The target was ribosomal RNA large subunit methyltransferase H from the Terrabacteria group, an enzyme that methylates ribosomal RNA. The site comprised a loop running into a helix, together with a neighbouring segment from later in the chain.

Target sequence: MQLTIIAVGSLREKYWREAAREYERRLLPYTKVRIQEIPPERVSDENSPVQVLQALQKEAAKIRKALPGNQTLVVLDVAGRSMSSPELAAWLEQEATYGRGSVTMLIGGSYGLDSSLLAQADLKLSFSAFTFPHQLMRVILLEQIYRAIKIQRGEAYHK

Starting 63-residue minibinder: MIEEIYTMNEAQERIMEIIKAAEEAGRPSGYDPDKKVDYFEDADGNEFFIYKMPNREIKIRIR

The two are predicted to dock like this:
Amino acid sequence: MQLTIIAVGSLREKYWREAAREYERRLLPYTKVRIQEIPPERVSDENSPVQVLQALQKEAAKIRKALPGNQTLVVLDVAGRSMSSPELAAWLEQEATYGRGSVTMLIGGSYGLDSSLLAQADLKLSFSAFTFPHQLMRVILLEQIYRAIKIQRGEAYHK
Amino acid sequence: MIEEIYTMNEAQERIMEIIKAAEEAGRPSGYDPDKKVDYFEDADGNEFFIYKMPNREIKIRIR
Repeated sequence: MQLTIIAVGSLREKYWREAAREYERRLLPYTKVRIQEIPPERVSDENSPVQVLQALQKEAAKIRKALPGNQTLVVLDVAGRSMSSPELAAWLEQEATYGRGSVTMLIGGSYGLDSSLLAQADLKLSFSAFTFPHQLMRVILLEQIYRAIKIQRGEAYHK
Repeated sequence: MIEEIYTMNEAQERIMEIIKAAEEAGRPSGYDPDKKVDYFEDADGNEFFIYKMPNREIKIRIR
């Protein structure tokens, strides 16, 4: 199964980059996770809902160009469906076995994602009711993918 | 005067309608950075003032 992460923005701190690289390294024996960064759109005044909306629409256009063909789209959204780690593991295995065999996981930038992408999603996934920085969210997502694979294989990691 | 309140996600469709109506009317529009308000006017002369509230909801005032 192909796993793609599309994230708006880059990891601007060395500690985020090092953490992400560690999980990518751990994942290599099991699967390749392709990570594609989308340049964020600048907003001159974030107090303008119109400017934020226009930036989100421009980001959405770039995101759509990056989407793999015939893929299952997962959007990380605080208002989305909660899953435990075993539930995520089962969901990913079901997509690999009976689904399209390609899952894209999308992380928005500072202002979130355009509502059209939320509407297009096959799954809106919430890791927590808490709000996290998008750079930390990428690390959390990589860790949860790794954990899901360890669960699928029955390997010691998830207690 | 009418006030409508939305979350950002709910507001997107409404804001797009307002922008389209203003573009079709060829009327003035703009953003006032001092008052932090977006302004649009449609062909019927309705004026739309779009604000971000402190709780992050979007207020649209129509007069």

All structures and binding outcomes here were computed, and none was measured. Each design made substitutions in the baseline, meaning the best binder so far, and was compared with it.

## Design 1: Phe40 to Trp

The binder's Phe40, on the third strand, rested against the target's Val50. With Trp there, computed binding went down. No reliable pose emerged, so the new contacts were unknown, but the larger indole may have been hard to fit beside the valine.

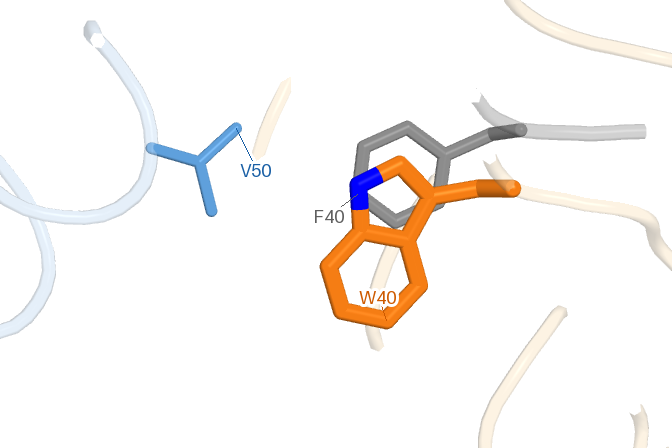
Phe40 to Trp beside the target's Val50, with the old side chain gray, the new one orange and target residues blue. The close-ups each come from a single predicted structure, whose polar contacts are dashed; the description keeps to bonds found in a majority of the models.

## Design 2: Tyr51 to Arg

Tyr51, on the binder's fourth strand, only grazed the target's Pro49. Substituting Arg left predicted binding about the same. Arg was equally peripheral, which probably explained why a new charge mattered so little.

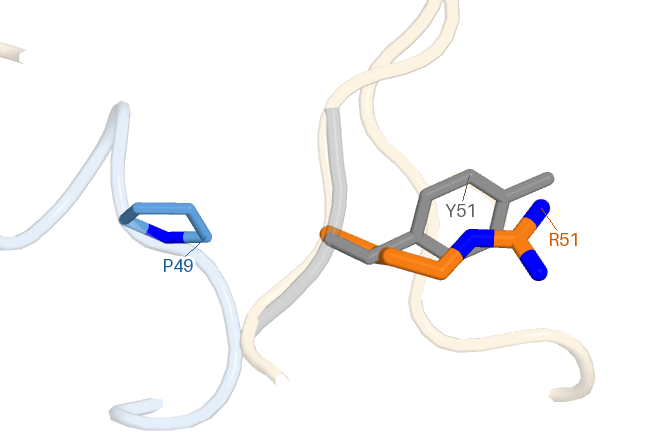
Tyr51 to Arg near the target's Pro49.

## Design 3: Met16 to Phe, Tyr31 to His, Lys52 to Arg

Met16, in the binder's first helix, touched the target's Gln57. Tyr31, on the second strand, hydrogen-bonded to the target's Asp45 and lay against Asp45 and Ser48, while Lys52 met its Asn47 and Pro49. The combination scored far below the baseline and could not be placed with confidence. His may have been too short to replace the tyrosine's hydrogen bond, but no single substitution could be blamed.

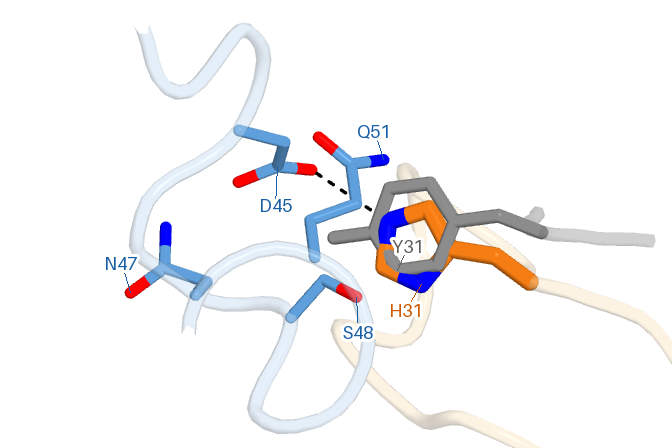
Tyr31 to His with the target's Asp45, Asn47, Ser48 and Gln51.

## Design 4: Lys36 to Phe

The binder's Lys36, on the third strand, leaned on the target's Asn47. Phe was predicted to weaken binding sharply. The pose became uncertain; a rigid, bulky ring perhaps suited this polar loop poorly.

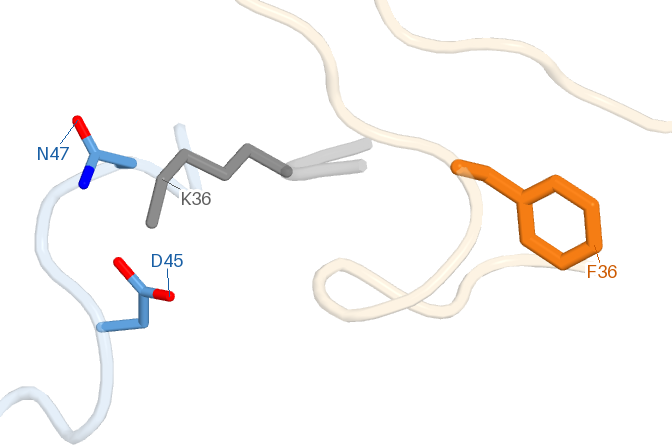
Lys36 to Phe, laid onto the earlier pose, near the target's Asp45 and Asn47.

## Design 5: Tyr31 to Asn, Pro33 to Met, Asp38 to Arg

Tyr31 held the target's Asp45 and Ser48, and Pro33, in a binder loop, skimmed Asp45. Asp38, on the third strand, hydrogen-bonded to the target's Ser48 and touched Val50. Predicted binding was much weaker after the three substitutions, with no dependable pose. Two hydrogen-bonding side chains and a loop-stiffening proline had gone together, so any of them could have mattered.

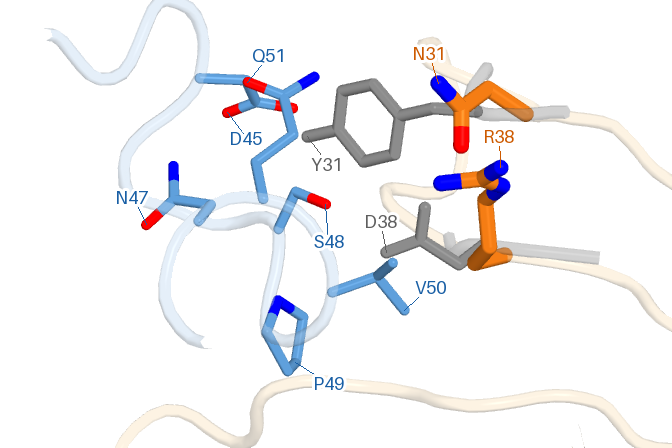
Asp38 to Arg and Tyr31 to Asn around the target's Asp45, Ser48 and Val50.

## Design 6: Met16 to Leu

The binder's Met16 lay against the target's Gln57. The Leu variant scored about level with the baseline. Leu touched the target's Leu53 instead, and the binder's Gln12 lost its hydrogen bond to the target's Asp114. The hydrophobic contact may simply have offset the losses.

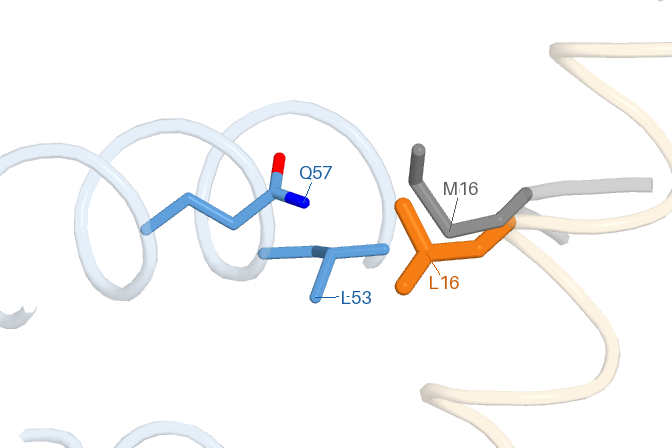
Met16 to Leu with the target's Leu53 and Gln57.

## Design 7: Gln12 to Glu

Gln12, in the binder's first helix, touched the target's Leu53 and hydrogen-bonded to Asp114 and to Ser115, including its backbone. Computed binding hardly moved with Glu. It kept Leu53 and bonded to the target's Gln57 and Ser115, but brought a negative charge close to Asp114, which plausibly cancelled any gain.

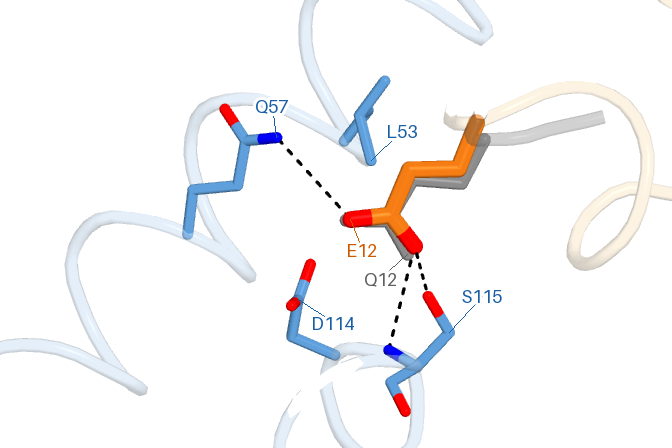
Gln12 to Glu among the target's Leu53, Gln57, Asp114 and Ser115.

## Design 8: Met8 to Phe

Met8, in the binder's first helix, sat against the target's Pro49 and Leu53. Phe was predicted to strengthen binding, and this design became the baseline. The ring kept both contacts and reached the target's Val52 and Leu56, probably covering the helix's hydrophobic face more fully. The binder's Gln12 also rearranged, trading hydrogen bonds to the target's Asp114 and Ser115 side chains for packing against them and a bond to the Leu113 backbone.

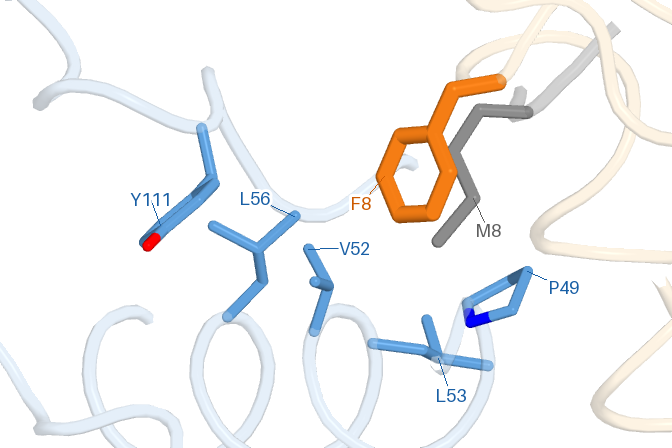
Met8 to Phe with the target's Pro49, Val52, Leu53 and Leu56.

## Design 9: Met16 to Lys

In the new baseline, Met16 touched the target's Leu53 and Gln57. With Lys, computed binding went up greatly, and the substitution was carried forward. Lys preserved both contacts, formed a salt bridge with the target's Asp114 and hydrogen-bonded to Ser115. The binder's Glu13 also gained packing and a hydrogen bond with that serine. The likely advantage was a hydrocarbon stem ending in a positive charge, which neither Met nor Leu could offer the aspartate.

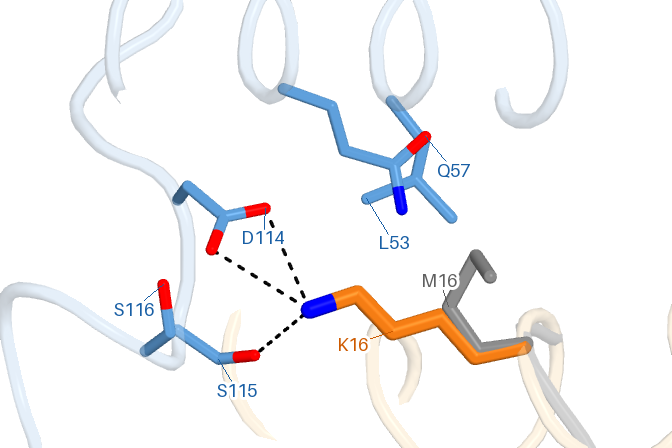
Met16 to Lys with the target's Leu53, Gln57, Asp114 and Ser115.

## Design 10: Asp38 to Glu

The binder's Asp38 hydrogen-bonded to the target's Ser48 and touched Val50. Lengthening it to Glu was predicted to diminish binding severely. Glu made the same contacts, so these did not explain the drop, though the extra methylene may have strained a closely spaced fit.

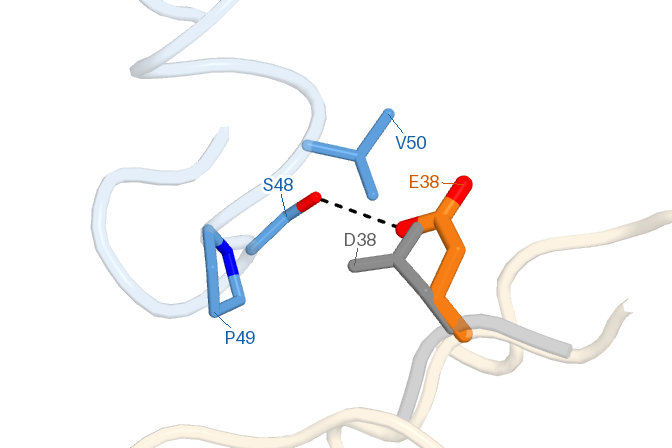
Asp38 to Glu beside the target's Ser48, Pro49 and Val50.

## Design 11: Lys52 to Leu

Lys52, on the binder's fourth strand, rested on the target's Asn47 and Pro49. Predicted binding was essentially unchanged with Leu. Both contacts survived, suggesting that the position contributed through its carbon chain more than its charge.

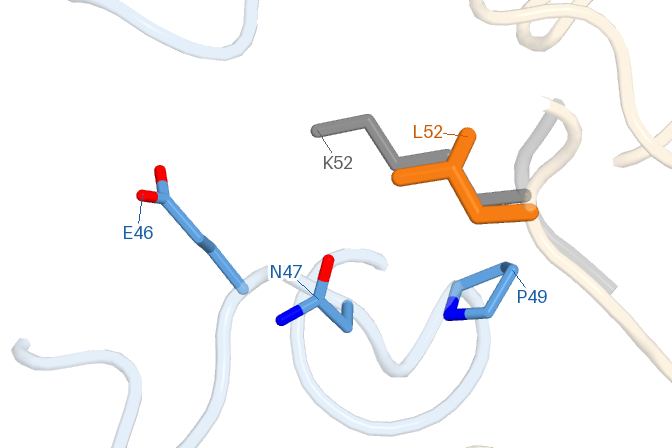
Lys52 to Leu near the target's Glu46, Asn47 and Pro49.

## Design 12: Tyr51 to Trp

The binder's Tyr51 still made only glancing contact with the target's Pro49. Trp scored much like the baseline. It too stayed at the margin. The binder's Glu13 and Lys52 lost their packing against the target, apparently at little cost.

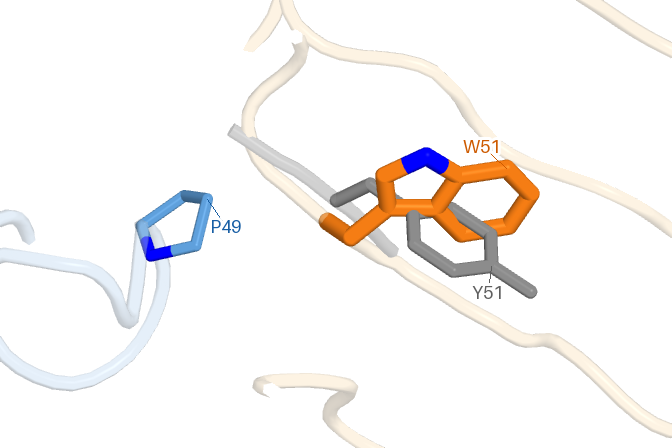
Tyr51 to Trp near the target's Pro49.

## Design 13: Ile15 to Met, Tyr51 to Leu, Glu57 to Arg

Ile15, in the binder's first helix, touched the target's Leu53. Tyr51 brushed the target's Pro49, and Glu57, on the binder's fifth strand, had no lasting target contact. Together the substitutions were predicted to boost binding, and all three entered the baseline. Met15 reached Pro49 as well as Leu53, while the binder's Leu51 stayed marginal and Arg57 made no steady contact. Added hydrophobic coverage was a plausible cause, but Met15 was never tried alone.

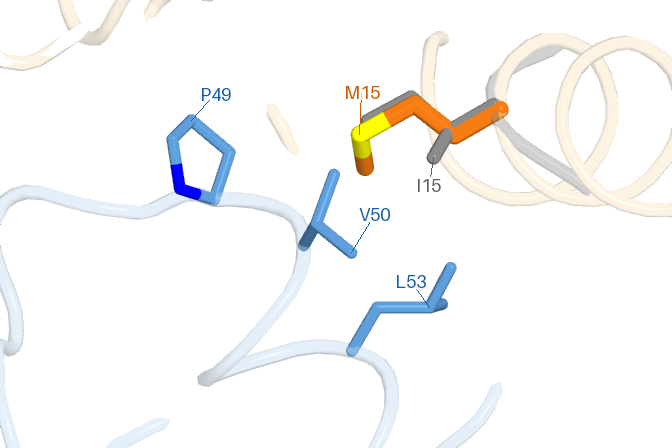
Ile15 to Met with the target's Pro49, Val50 and Leu53.

## Design 14: Phe40 to His

The binder's Phe40 still lay against the target's Val50. Computed binding went down steeply with His, and no trustworthy pose was found. Since Trp had also scored below Phe, the valine seemed to favor a nonpolar ring of moderate size.

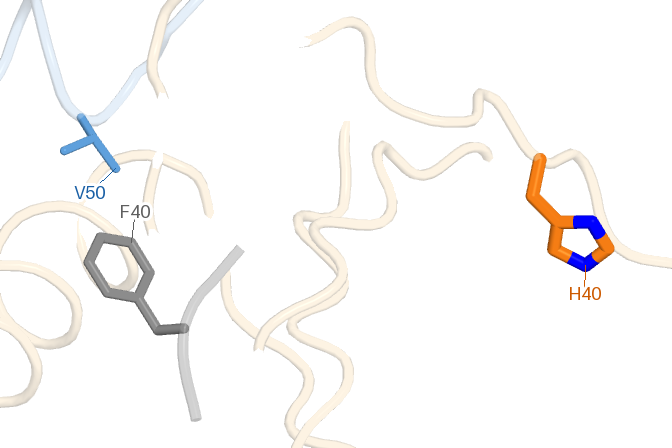
Phe40 to His, laid onto the earlier pose, beside the target's Val50.

## Design 15: Asn9 to Met, Glu13 to Met, Tyr31 to Leu

In the binder's first helix, Asn9 skimmed the target's Leu113 and Leu118, and Glu13 touched and hydrogen-bonded to Ser115. Tyr31 retained its hold on the target's Asp45 and Ser48. This design scored far below the baseline, and its placement was uncertain. Nonpolar replacements could not supply either side-chain hydrogen bond, a possible cause, although the individual effects were inseparable.

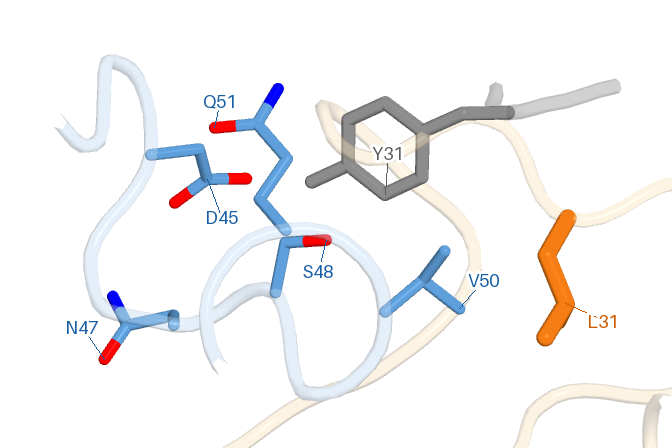
Tyr31 to Leu near the target's Asp45, Asn47 and Ser48.

## Design 16: Lys36 to Gly

The binder's Lys36 touched the target's Asn47. Removing its side chain left computed binding roughly where it had been. Gly hardly reached Asn47, so that contact seemed dispensable, and the earlier drop with Phe more likely reflected the ring than the loss of lysine.

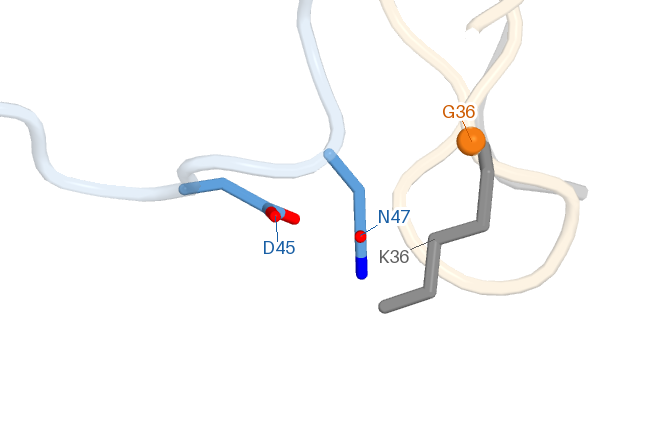
Lys36 to Gly near the target's Asp45 and Asn47.

## The final binder and the target's preferences

Design 13 was best overall, combining Met8 to Phe, Ile15 to Met, Met16 to Lys, Tyr51 to Leu and Glu57 to Arg. Its predicted binding was far stronger than the starting design's, and its interface was modelled with confidence.

Final sequence: MIEEIYTFNEAQERMKEIIKAAEEAGRPSGYDPDKKVDYFEDADGNEFFILKMPNRRIKIRIR

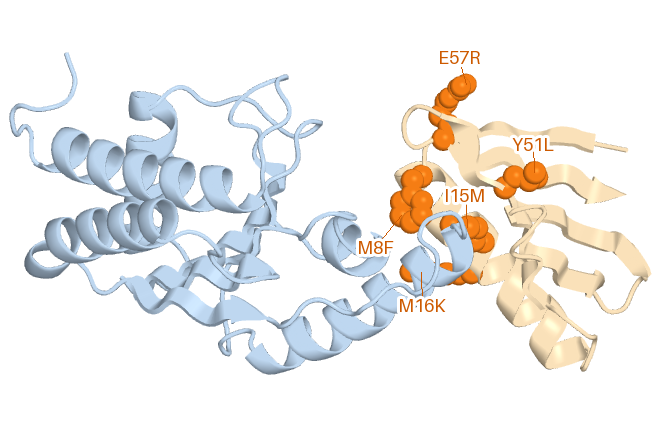
The final complex, with the target pale blue, the binder pale orange and side chains that differ from the start as orange spheres.

The predictions favored covering the target's hydrophobic Pro49, Val50, Val52, Leu53 and Leu56. The binder did this with Phe8 and Phe40, supported by Ile50, Ile58 and Met15, the last favored only in combination. At the polar edge, they favored a long, positive side chain at binder position 16 facing the target's Asp114, with Gln12 and Glu13 hydrogen-bonding nearby.

Beside the target's Asp45 and Ser48, the predictions favored keeping the binder's short Asp38 and probably Tyr31, although that tyrosine was only ever replaced alongside other residues. Binder position 51 tolerated varied side chains, 52 accepted Leu and 36 accepted Gly. The predictions argued against an aromatic ring at 36, a longer acid at 38, and a larger or more polar ring at 40.